The target is asparaginase from Bacillota.

Target sequence: MKKILLLATGGTIASVEGNEGLVPGLSAEELLNYFSKSSRNLEIDCKILMNIDSTNMQPEHWKEIANAVFNHYDDYDGFVITHGTDTLAYTSSALSYMLQGLRKPVILTGSQVPISFKKTDAKKNVADALRFACEDVGGVFIVFDSRVIIGTRAVKM

Starting binder sequence: MSNEELFRGVAIHLLQSEGPLSEEQIEEFIAIASELAERFGPLQAAKAVYWAYRVVSGAPELPFPVEPPEDDPEMNRRIELLEDLFRRR

Predicted starting complex, target first:
Amino acid sequence: MKKILLLATGGTIASVEGNEGLVPGLSAEELLNYFSKSSRNLEIDCKILMNIDSTNMQPEHWKEIANAVFNHYDDYDGFVITHGTDTLAYTSSALSYMLQGLRKPVILTGSQVPISFKKTDAKKNVADALRFACEDVGGVFIVFDSRVIIGTRAVKM
Amino acid sequence: MSNEELFRGVAIHLLQSEGPLSEEQIEEFIAIASELAERFGPLQAAKAVYWAYRVVSGAPELPFPVEPPEDDPEMNRRIELLEDLFRRR
Repeated sequence: MKKILLLATGGTIASVEGNEGLVPGLSAEELLNYFSKSSRNLEIDCKILMNIDSTNMQPEHWKEIANAVFNHYDDYDGFVITHGTDTLAYTSSALSYMLQGLRKPVILTGSQVPISFKKTDAKKNVADALRFACEDVGGVFIVFDSRVIIGTRAVKM
Repeated sequence: MSNEELFRGVAIHLLQSEGPLSEEQIEEFIAIASELAERFGPLQAAKAVYWAYRVVSGAPELPFPVEPPEDDPEMNRRIELLEDLFRRR
């Protein structure tokens, strides 16, 4: 059984509808509930690492994400990072540099629509990311909209 | 981590995967990217690098919108320098 760590950093995926628009809202437990079907032969742990708008990402945040992967590396078979799409490509490139010599997958994904919405892209994107995180490949990748993109280039494979 | 260390790593791991860069090209890249980071911040510098690389490489758009670099004459001039650098590979 594969063991995957899901690291949440913010973005639309975990937002909920409030009185004045989208606000950050879902707990780690609530996020995991959306993926219970995907966890049939998969152990998933979830950590809320940070909860920021991706337009505010800075090198210290990239370091925090990289350190989380590094510090948990031996305890998991793969990693999924949920991240806002506005700067996801830039984060994937930075992590590809900071996490050299990976023998396990580190997968970034997100959504354009919150996971709590009926017509969300989040459920498929995260399910695909979790599936790819079980592969015996090393590196940083973006998985989004049925595509796998090498994180060093942030371009379609 | 300094801006120079960040962008040296970017050159080694991102840009050289498309073909080797000379030491002179790496140093030129680092100078441009570090100046952008000092002037606009490291995130804006990373955006500029990505946008210049995408234009030259002809990569298709990602399946989600990506926030562009700041629309500024100095930013735009330096993006053009990066494009020229990447074309010389």

All structures and binding effects described here are computed, not measured.

## Trial 1

Say we engineer p.Leu43Ile into the starting binder, our first incumbent (the best design so far). Is the prediction a gain, a loss, or no real change in binding?

Result: No real change. In binder helix 3, Leu43 only grazes the target, whereas isoleucine rests against target Met57, Gln58, Pro59 and Trp62. Elsewhere, binder Glu18 loses its salt bridge to target Arg153. Closer local packing brings no overall benefit, and the incumbent stays.

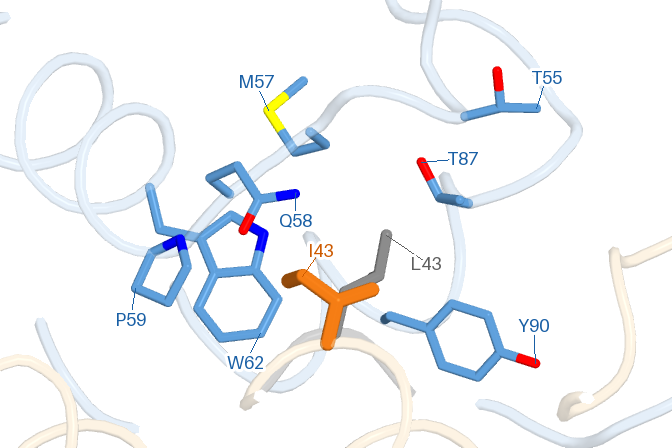
Binder p.Leu43Ile near target Met57, Gln58, Pro59 and Trp62, with the old side chain gray, the new one orange and target residues blue. Each close-up shows one of several predicted models, with close polar atoms joined by dashes; only those that persist from model to model count as bonds in the text.

## Trial 2

What does p.Glu5Leu do to the binder's predicted affinity?

Result: Nothing meaningful. Glu5, in helix 1, just brushes target Tyr97, and leucine finds no lasting partner. Binder Asn3 gains hydrogen bonds to target Glu60 and Lys63, but the mutation is not kept.

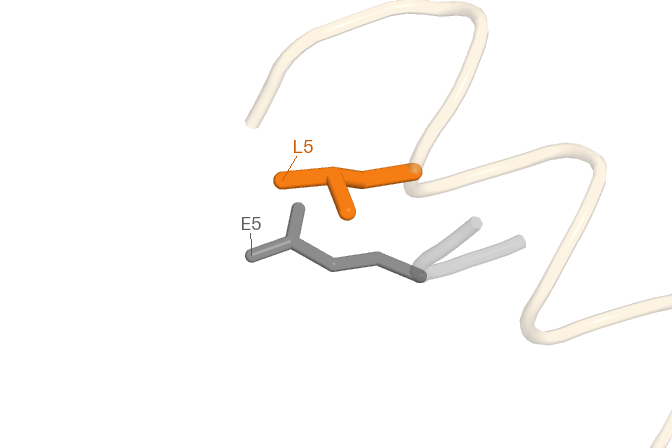
Binder p.Glu5Leu, with no target residue near enough to draw.

## Trial 3

What is the net effect on modelled binding when the incumbent receives p.Glu18Asp?

Result: No net effect. Glu18, in helix 1, forms a salt bridge with target Arg153. Aspartate keeps the charge but is shorter and loses the contact, which suggests that this bridge contributes little. Glu18 stays.

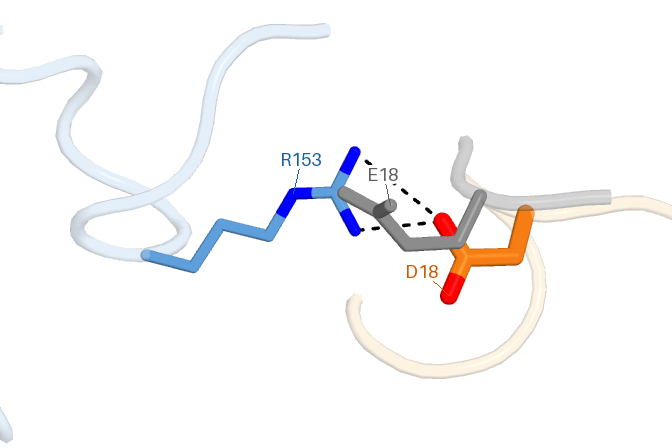
Binder p.Glu18Asp beside target Arg153.

## Trial 4

Is p.His13Asn predicted to harm or help the complex?

Result: Neither. His13, in helix 1, lies against target Tyr97 and Gln100. The smaller asparagine retains only Tyr97, so the Gln100 contact appears dispensable. The incumbent is unchanged.

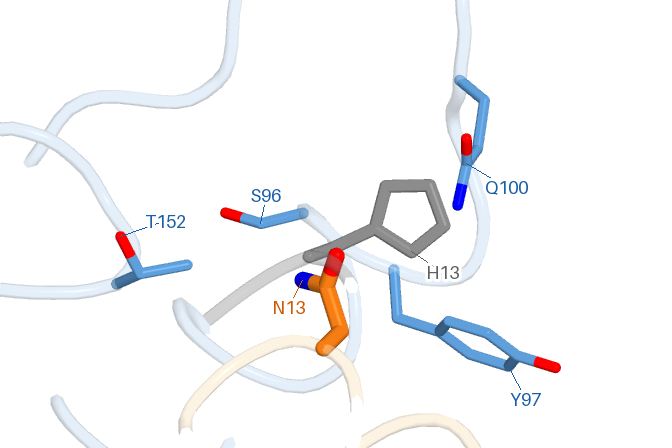
Binder p.His13Asn with target Ser96, Tyr97, Gln100 and Thr152.

## Trial 5

True or false: with p.Glu5Gln, the binder is expected to bind less well than the incumbent.

Result: False; predicted binding is about the same. Like glutamate, glutamine merely skims target Tyr97. Acidic, neutral polar and hydrophobic residues fare alike here, probably because the position is peripheral. Glu5 remains.

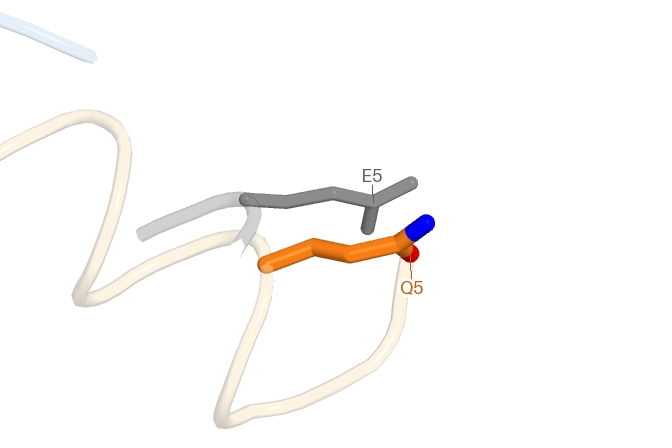
Binder p.Glu5Gln, with no target residue within drawing range.

## Trial 6

Does p.Pro42Tyr make this a better or a worse binder in the predictions?

Result: A far better binder, and the new incumbent. Both side chains, in helix 3, sit against target Pro59. Tyrosine's flat ring may cover that proline more effectively, though the contacts alone do not explain so large a gain. Binder Val66 now reaches target Ala89, and binder Asn3 hydrogen-bonds to target Glu60 and Lys63, but those bonds also arise in trial 2 without benefit.

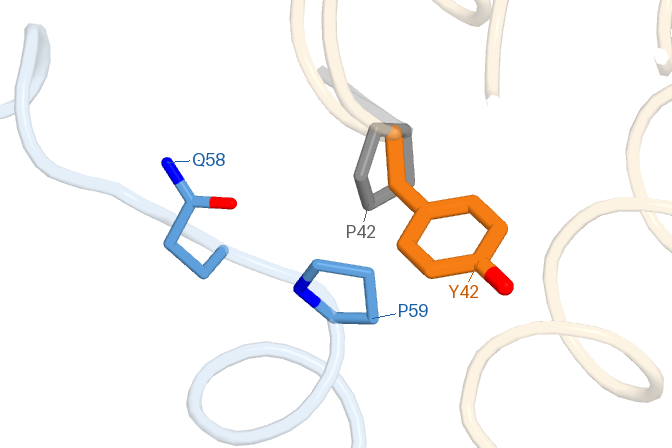
Binder p.Pro42Tyr beside target Gln58 and Pro59.

## Trial 7

Say we introduce p.Phe7Val. Gain, loss, or no real change in computed binding?

Result: Loss, so Phe7 stays. Neither residue at this helix 1 position touches the target consistently, and the contacts leave the drop unexplained. The large ring may support the binder's own fold in a way that valine cannot.

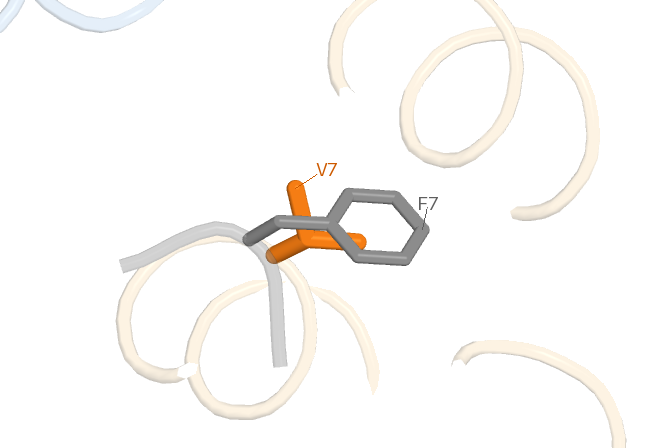
Binder p.Phe7Val, with no target residue close enough to show.

## Trial 8

What does p.Tyr50Trp + p.Pro65Tyr do to predicted affinity?

Result: It holds steady, and neither mutation is kept. In helix 3, tryptophan preserves Tyr50's packing against target Ala89 and Tyr90 but loses its contact with target Arg153, including a hydrogen bond to that residue's backbone. In the binder's loop, Tyr65 settles against target Asp86, which Pro65 only grazes. The mutations may offset each other, or both may be neutral.

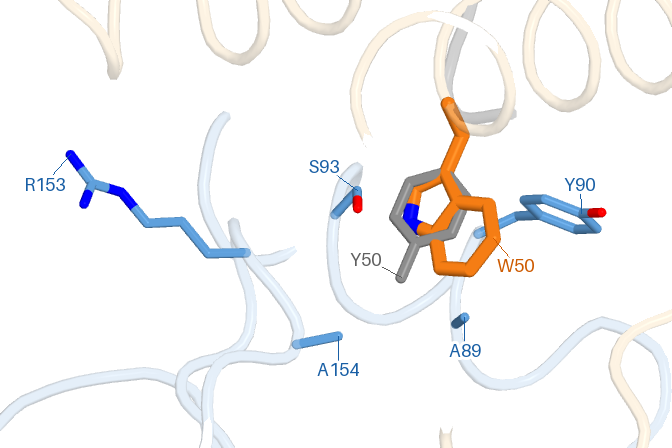
Binder p.Tyr50Trp with target Ala89, Tyr90, Ser93, Arg153 and Ala154.

## Trial 9

What is the net effect of p.Ala46Leu on modelled binding?

Result: A net gain, and Leu46 is carried forward. Alanine, in helix 3, scarcely reaches target Trp62 and Tyr90, while leucine packs against both. The longer hydrophobic side chain probably fills space beside these aromatic rings and shields them from water.

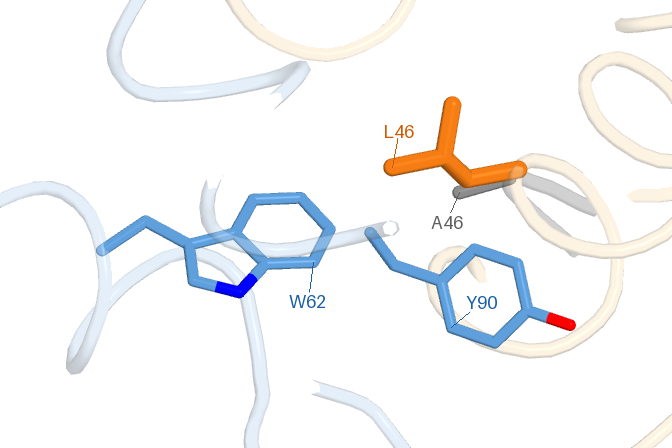
Binder p.Ala46Leu beside target Trp62 and Tyr90.

## Trial 10

Is p.Glu67Pro expected to be harmful or helpful to the complex?

Result: Harmful, so Glu67 stays. This loop residue touches target Thr55 and Asp86, and its backbone hydrogen-bonds to target Tyr90 and the Asp86 backbone. Proline keeps only the packing against Asp86. It lacks a backbone NH and restricts the chain's shape, which likely undermines the loop's anchoring. Binder Leu62 and Val66 also lose contact with target Ile149 and Tyr90, respectively.

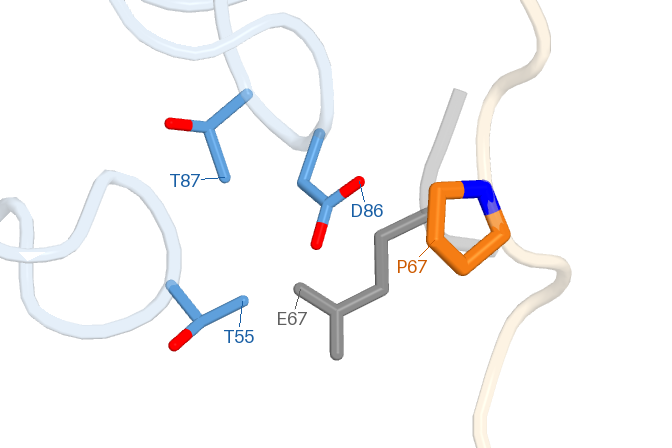
Binder p.Glu67Pro with target Thr55, Asp86 and Thr87.

## Trial 11

True or false: with p.Asn76Gln, predicted binding falls below the incumbent's.

Result: False; it is comparable. Neither amide, in helix 4, makes a stable contact with the target, so the extra length presumably has nothing to act on. Asn76 is retained.

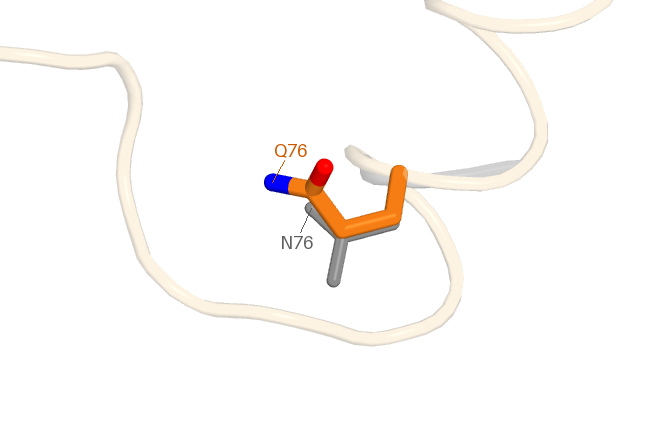
Binder p.Asn76Gln, with no target residue nearby to draw.

## Trial 12

Does p.Leu14Met + p.Tyr50His yield a better or a worse predicted binder?

Result: A better binder, and both mutations join the incumbent. In helix 1, Leu14 touches target Ser93 and Thr152, whereas flexible methionine lies against Ser93 and Tyr90. At position 50, histidine gives up target Ala89, reaches Thr152, and adds a hydrogen bond to the existing packing on Tyr90.

Binder Leu6 and Val10 also meet target Trp62, although binder Glu67 loses its backbone-to-backbone bond with target Asp86. A better fit around target Tyr90 may explain the gain, but neither mutation can be credited alone.

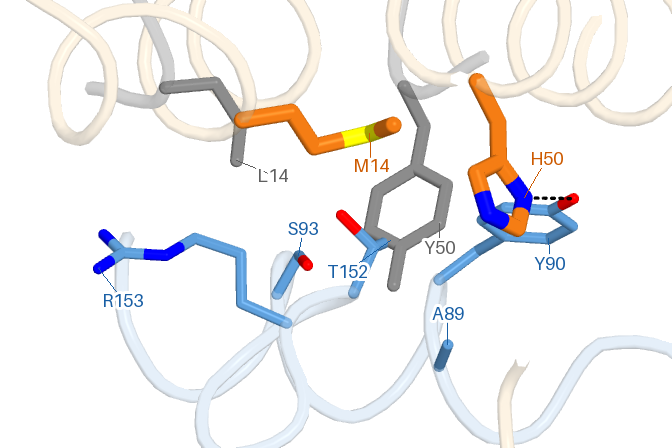
Binder p.Leu14Met + p.Tyr50His with target Ala89, Tyr90, Ser93, Thr152 and Arg153.

## Trial 13

Say we put p.Leu43Gln into the binder. Gain, loss, or no real change in expected binding?

Result: No real change, and Leu43 stays. Leucine by now nestles against target Thr55, Met57 and Thr87. Glutamine loses Thr55 but hydrogen-bonds to the Met57 backbone. Taken with the isoleucine result, this suggests a site that accepts polar or hydrophobic residues of moderate size.

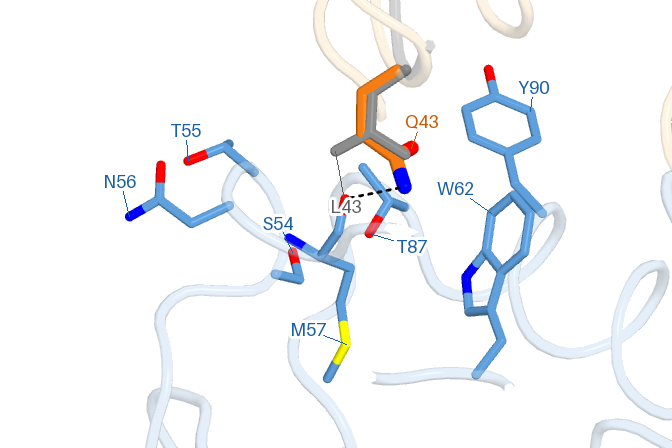
Binder p.Leu43Gln near target Thr55, Met57, Trp62 and Thr87.

## Trial 14

What does p.Tyr42Ile + p.Glu67Pro do to computed affinity?

Result: Lowers it sharply, and both mutations are discarded. Isoleucine still touches target Pro59, but without an aromatic face. Pro67 stays against target Asp86 yet loses the hydrogen bond that Glu67's backbone makes to it. The salt bridge from binder Lys47 to target Asp86 also disappears. Proline alone is unfavorable in trial 10, and losing tyrosine plausibly adds to the cost, though this pair cannot separate the effects.

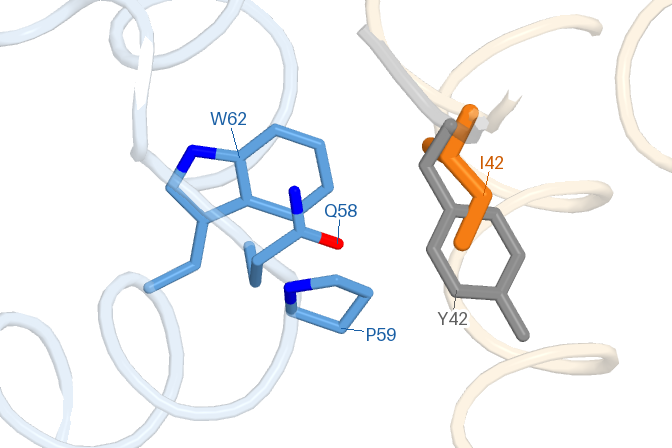
Binder p.Tyr42Ile with target Gln58, Pro59 and Trp62.

## Trial 15

What is the net effect on predicted binding of p.Ile12Leu + p.Ser17Gly?

Result: A net loss, and the incumbent stays. Both positions are in helix 1, where neither Ile12 nor Leu12 holds a target contact. Ser17 rests against target Arg153 and hydrogen-bonds to it through both side chain and backbone, while glycine hardly reaches it. Those lost bonds and glycine's tendency to loosen helices are plausible causes, but an effect from position 12 cannot be excluded.

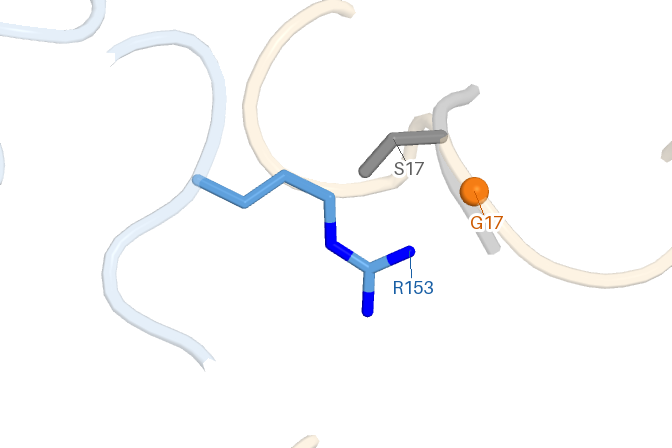
Binder p.Ser17Gly beside target Arg153.

## What the target wants

The best design is that of trial 12, carrying p.Leu14Met + p.Pro42Tyr + p.Ala46Leu + p.Tyr50His. It is predicted to bind far better than the start, with a confidently modelled interface.

Final binder sequence: MSNEELFRGVAIHMLQSEGPLSEEQIEEFIAIASELAERFGYLQALKAVHWAYRVVSGAPELPFPVEPPEDDPEMNRRIELLEDLFRRR

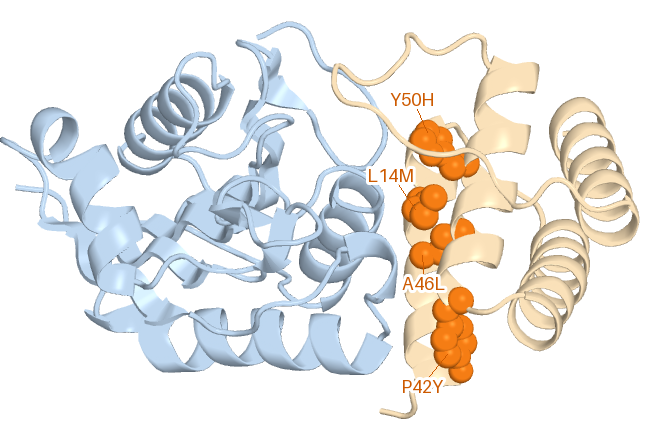
The final complex, with the target pale blue, the binder pale orange and side chains that differ from the start as orange spheres.

The predictions favor tyrosine at binder position 42, against target Pro59, and a larger hydrophobic residue, leucine, at 46, against target Trp62 and Tyr90. They also favor binder Met14 and hydrogen-bonding His50, as a pair, around target Tyr90.

Binder Leu6, Val10 and His13 cover the target's Ser93–Tyr97 stretch, while binder Leu62, Pro63 and Phe64 meet a hydrophobic patch including target Ile142, Phe144 and Ile149. Of these binder positions, only 13 is tested. Polar anchors come from binder Ser17 at target Arg153, and from binder Lys47 and the Glu67 backbone at target Asp86.

Binder positions 5, 13, 18, 43 and 76 tolerate the substitutions tried. The predictions argue against proline at 67 and valine at 7 and, less certainly because each is tested only in a pair, against isoleucine at 42 and glycine at 17.